Q: The target is a phage tail protein from Actinobacillus, possibly just one domain: MALKTLPWCPQPGYTVEEEPRRKVLNYGNGYQQRIEDGINTLLRKYSVTYKIKNNESAQFRSFMKEHGGVRAFYFKDVALGGELVKVVCTKFPRQAGKTYTIFTCEFEEVV

The starting design is a 68-residue minibinder: MTQEEWQAFGKDFEEAKEAMKEAVKKNGLKVLEEATKKVYEKFKNNPAYGDVEKWIEQMVDDVIEEFD

How does it sit?

A: All structures and binding effects here come from computation, not experiment. The binder's first and third helices make most of the contact. Its Trp6, Phe9 and Trp55 gather around the target's Pro12, in a loop running from Cys9 to Tyr14. Further along the third helix, Gln58, Asp61, Asp62 and Glu65 make polar contacts with the target's Gln11, Lys51, Thr99 and Tyr100.

Q: What does E65K do?

A: It brings a large predicted loss. Glu65 hydrogen-bonds to the side chain and backbone of the target's Thr99, whereas the lysine design has no reliable placement. Lysine cannot accept those bonds, and the target's nearby Lys98 may repel it.

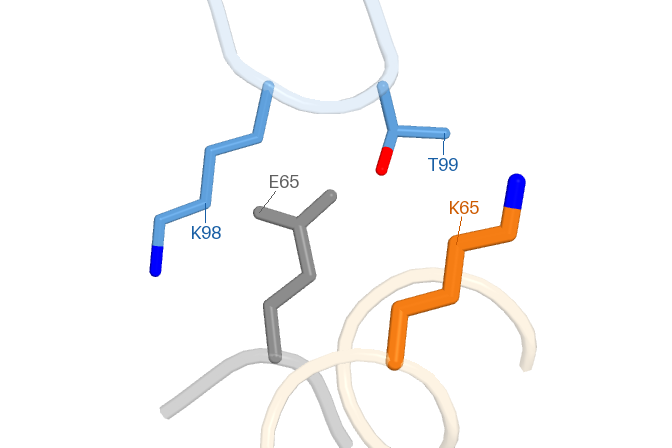
E65K beside the target's Lys98 and Thr99, with the old side chain gray, the new one orange and target residues blue. Each close-up shows one of several predicted models, with close polar atoms joined by dashes; a bond that most other predictions lack is treated as absent in the text.

Q: What about Q3Y/D51N?

A: This is expected to be a stronger binder and becomes the best design so far. In the first helix, Gln3 bonded to the target's backbone at Tyr14 and Val16. Tyr3 instead lies against the target's Val16, Tyr46, Asp77, Ala79 and Leu80, hydrogen-bonding to Tyr46 and Asp77. The binder's residue 51 touches the target's Cys9 either way, and Trp6 loses a hydrogen bond. Tyrosine plausibly drives the gain, but the substitutions are not separated.

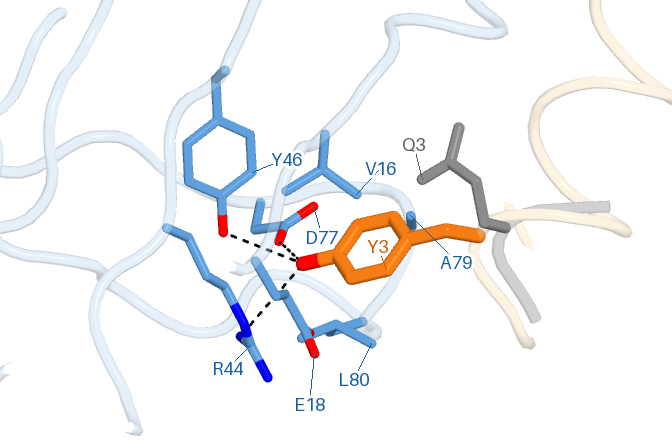
Q3Y with the target's Val16, Tyr46, Asp77, Ala79 and Leu80.

Q: And F9W on that design?

A: Predicted binding is essentially unchanged, so Phe9 stays. Either ring rests on the target's Pro12, and a new contact between the binder's Tyr49 and the target's Gly81 brings no evident benefit.

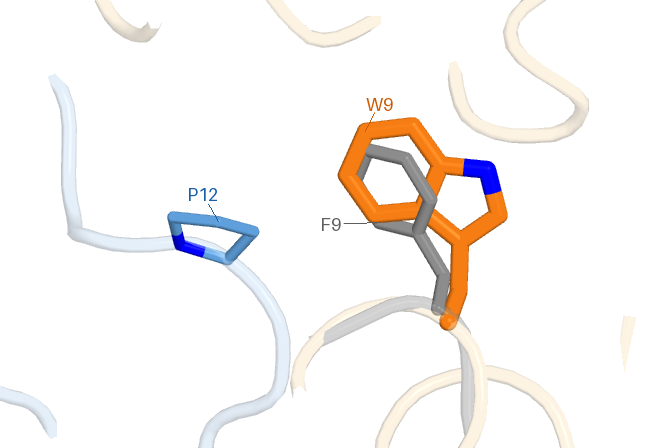
F9W next to the target's Pro12.

Q: How does Y3L/F9P/E57K/E65Q fare?

A: It is expected to be a much weaker binder, and its position on the target is uncertain. The substitutions remove Tyr3's hydroxyl, put a helix-breaking proline in the first helix, reverse the charge that paired with the target's Lys53, and neutralize Glu65. Any of these could contribute.

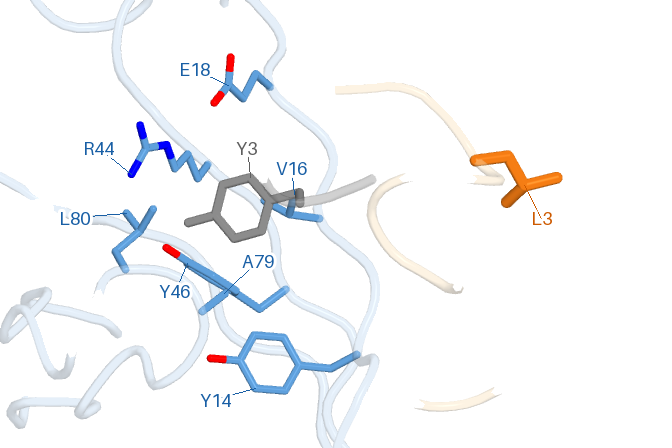
Y3L, with the variant laid onto the earlier design's pose, near the target's Val16, Tyr46 and Leu80.

Q: What comes of A48Q/N51E?

A: There is no appreciable predicted change, and neither is kept. In a binder loop, Gln48 reaches the target's Val78, which alanine only grazed, while Glu51 touches the target's Cys9 as asparagine did.

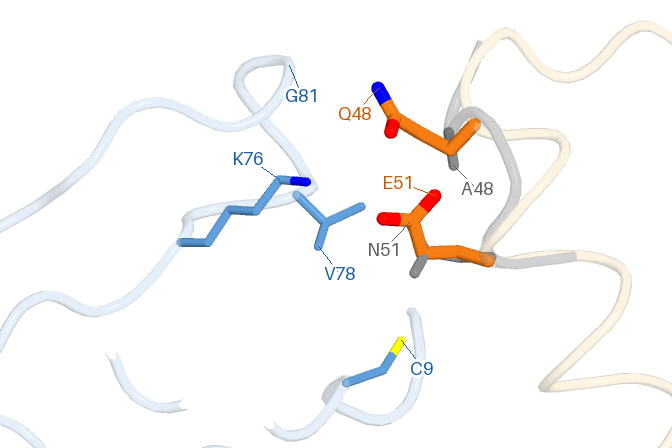
A48Q/N51E with the target's Cys9, Lys76 and Val78.

Q: What happens with Y3W?

A: The predicted loss is large. Trp3 lies along the target's Tyr14, Thr15, Val16 and Ala79, giving up Leu80 and both hydrogen bonds, to Tyr46 and Asp77. The binder's Trp6 regains its bond to the target's backbone, but that does not compensate. The bulkier ring apparently cannot sit where tyrosine does.

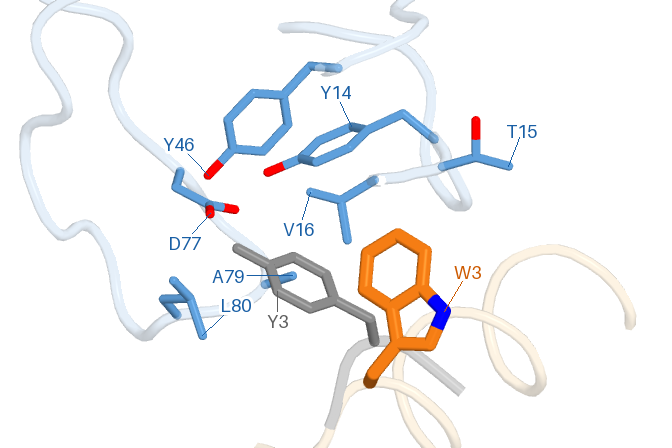
Y3W among the target's Tyr14, Thr15, Val16, Tyr46 and Asp77.

Q: And E65D?

A: This gives a predicted gain and is now the best design so far. Like glutamate, Asp65 touches the target's Lys98 and hydrogen-bonds to Thr99, but its own backbone also bonds to Lys98. The shorter side chain may let the helix settle against this loop while keeping its negative charge.

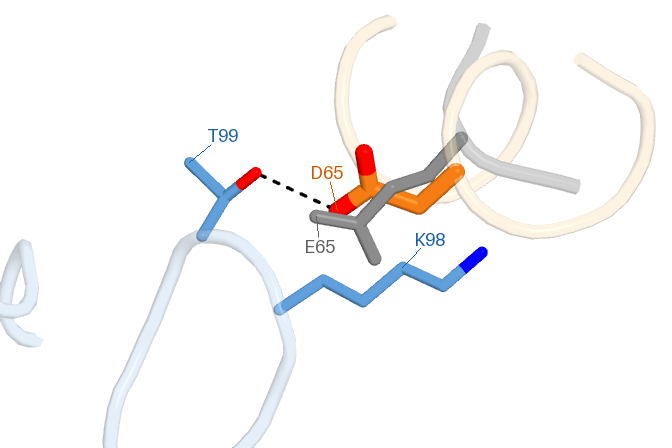
E65D beside the target's Lys98 and Thr99.

Q: What about N51F/K54T/W55A/Q58T?

A: A much weaker binder is expected. All four lie in the third helix. Phe51 shifts to the target's Lys76 and Val78, and positions 51, 54 and 55 all lose the target's Cys9. Ala55 cannot make tryptophan's hydrogen bond to the target's Pro10 backbone, and Thr58 drops glutamine's bonds to Gln11 and the Lys51 backbone. The smaller side chains probably leave this patch poorly held, though no single one can be blamed.

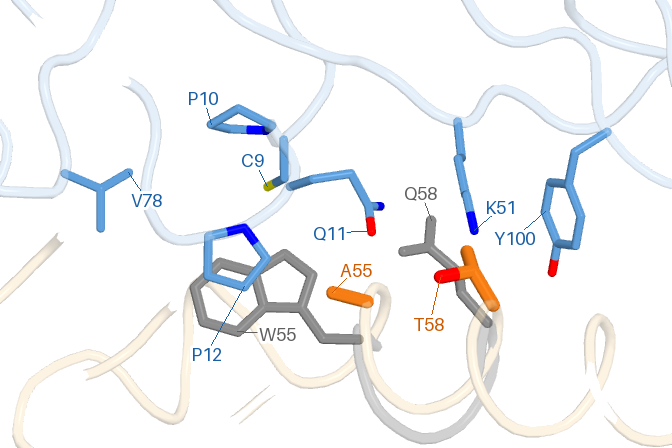
W55A and Q58T with the target's Cys9, Pro10, Gln11, Pro12, Lys51 and Tyr100.

Q: How does W6Y/G10Y do?

A: It shows a large predicted loss. Tyr6 gains a hydrogen bond to the target's Gly13 backbone but loses Val78, while Tyr10 presses on Pro12 and Gly13, which glycine hardly reached. The binder's Tyr3 also lets go of the target's Tyr46, and Met1 leaves Ala79. One or both substitutions may push the first helix out of place.

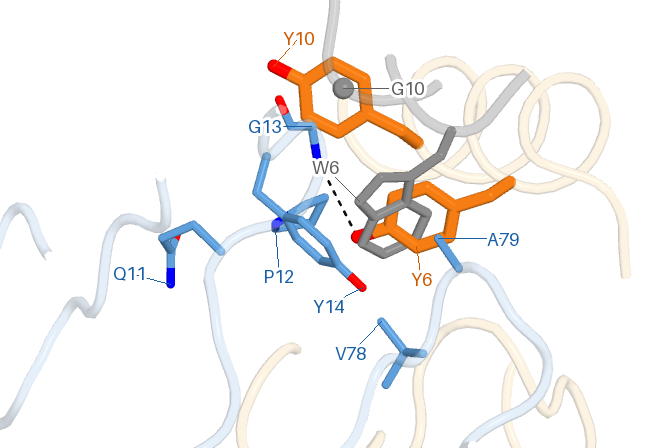
W6Y/G10Y around the target's Pro12, Gly13 and Tyr14.

Q: What is the result of Y3W/Q7R/Q58R/D68W?

A: This is expected to be a far weaker binder, with no trustworthy pose. It replaces the hydrogen-bonding Tyr3 and Gln58 and enlarges the binder's Gln7 and Asp68, which only skimmed the target. Y3W alone already gives a large predicted loss, so the others' effects are unclear.

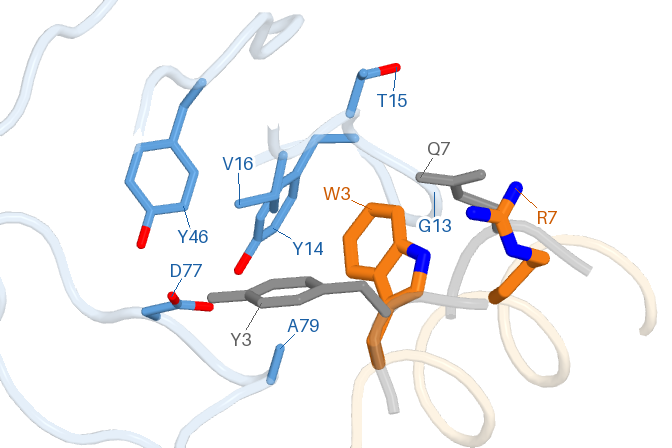
Y3W and Q7R near the target's Gly13, Tyr14, Thr15 and Val16.

Q: And Y3L by itself?

A: The outcome is a large predicted loss. Of tyrosine's partners on the target, Leu3 keeps only Val16, and the binder's Met1 slips off Ala79. A hydrophobic side chain alone seems insufficient without tyrosine's reach and hydroxyl.

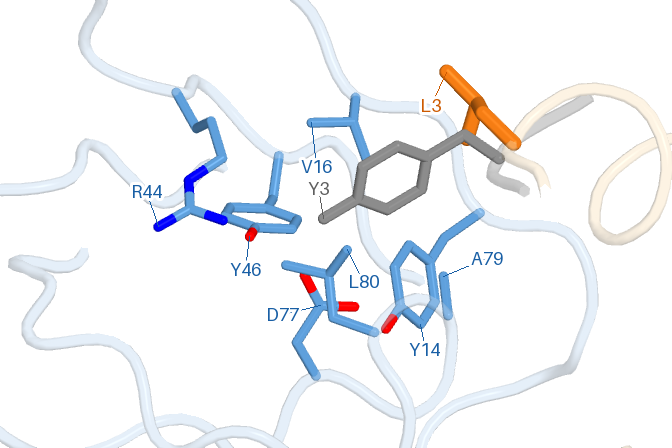
Y3L with the target's Val16, Tyr46, Asp77, Ala79 and Leu80.

Q: What does W6F/A48F/N51E/K54I do?

A: It is expected to be a stronger binder and takes over as the best design so far. Phe6 keeps tryptophan's contacts except the target's Val78, which the binder's Phe48, Glu51 and Trp55 now cover. Glu51 also forms a salt bridge with the target's Lys76, and Ile54 replaces lysine against Cys9. Trp55 gains the target's Gln11, while Phe13 leaves Pro12. Nonpolar cover plus a charge pair could explain the gain, but credit cannot be divided, and Glu51 gave no predicted gain alongside Gln48.

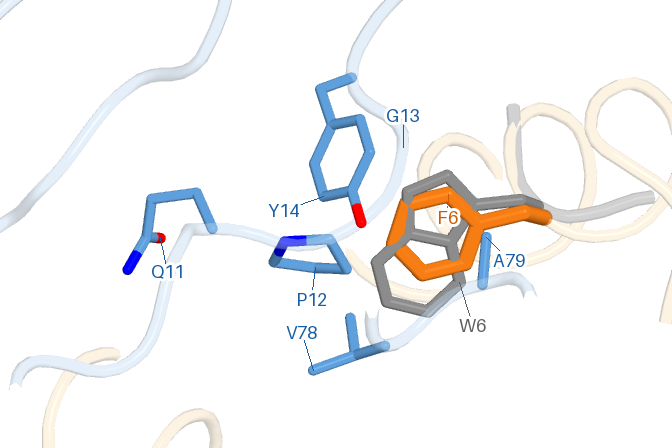
W6F against the target's Pro12, Gly13, Tyr14, Val78 and Ala79.

Q: How about K21R/E57G?

A: Predicted binding stays about level, so neither is carried forward. The binder's residue 21, in the first helix, makes no lasting target contact, and residue 57 only brushes the target's Tyr100 before and after.

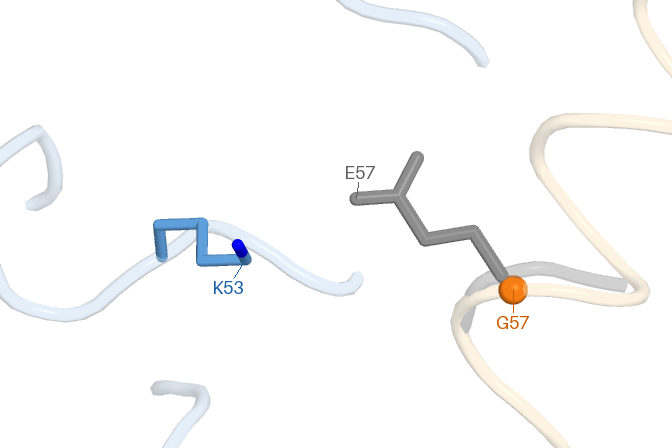
E57G near the target's Lys53.

Q: What happens with F6Y/F48L/Y49H/Q58R?

A: A large loss is predicted. Tyr6 adds hydrogen bonds to the target's backbone at Gln11 and Gly13, and Leu48 still touches Val78, but His49 loses Gly81. Arg58 keeps the bond to the target's Gln11 and trades the Lys51 backbone for that of Cys9. These contacts do not readily explain the loss, although arginine does put positive charge beside the target's Lys51.

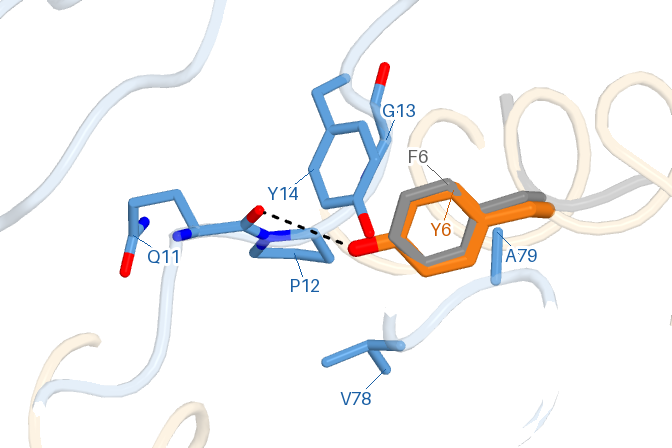
F6Y beside the target's Gln11, Pro12, Gly13 and Tyr14.

Q: And Y3H/G10F/E51I/D65Y?

A: It is expected to be a much weaker binder, and no dependable arrangement emerges. Histidine shortens the binder's reach at position 3, phenylalanine adds bulk near the target's Pro12, and the acids facing the target's Lys76 and Lys98 are gone. Their separate effects are unknown.

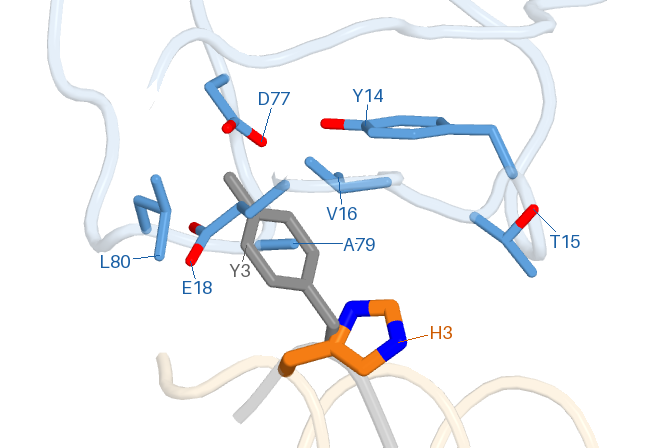
Y3H near the target's Val16, Asp77, Ala79 and Leu80.

Q: What does E57R do?

A: It makes little predicted difference, and Glu57 stays. Both side chains scarcely reach the target's Tyr100, which probably explains why reversing this charge is tolerated.

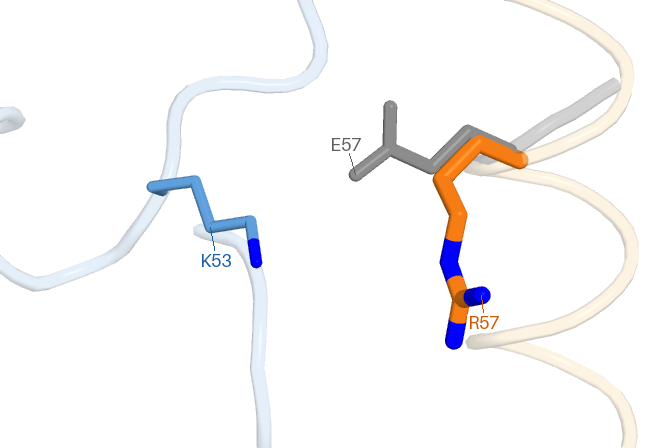
E57R near the target's Lys53.

Q: Which design is best overall?

A: The one carrying Q3Y/W6F/A48F/D51E/K54I/E65D is expected to be a much stronger binder than the start, with a confidently modelled interface.

Its sequence is: MTYEEFQAFGKDFEEAKEAMKEAVKKNGLKVLEEATKKVYEKFKNNPFYGEVEIWIEQMVDDVIDEFD

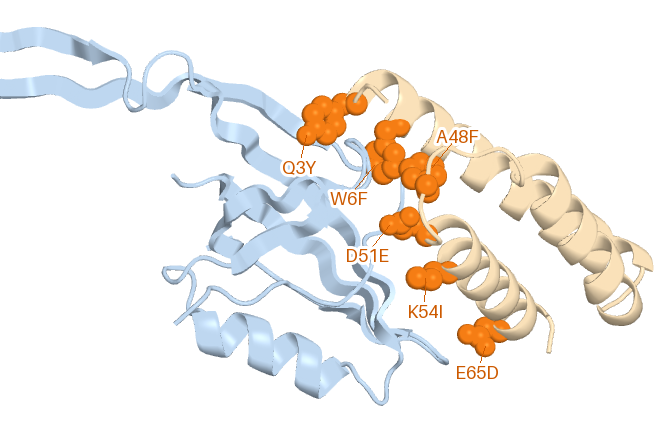
The final complex, with the target pale blue, the binder pale orange and side chains that differ from the start as orange spheres.

Q: What does this target want from a binder?

A: The predictions favor tyrosine at binder position 3, packing among the target's Val16, Ala79 and Leu80 and hydrogen-bonding to Tyr46 and Asp77. They also favor a short acid at binder position 65, beside the target's Lys98 and Thr99. Single substitutions support both choices.

The best design surrounds the target's Pro12 with aromatic rings at binder positions 6, 9 and 55. Its Phe48, Ile54 and Glu51, favored as a group with Phe6, meet the target's Val78, Cys9 and Lys76. Its Gln58, Asp61 and Asp62 supply polar partners for the target's Gln11, Tyr100 and Lys51, though none is tested alone. Binder positions 21 and 57 appear tolerant.

The predictions argue against leucine or tryptophan at binder position 3 and lysine at 65. Less certainly, since these appear only in combinations, they disfavor tyrosine at 6, large rings at 10, shrinking Trp55 and replacing Gln58.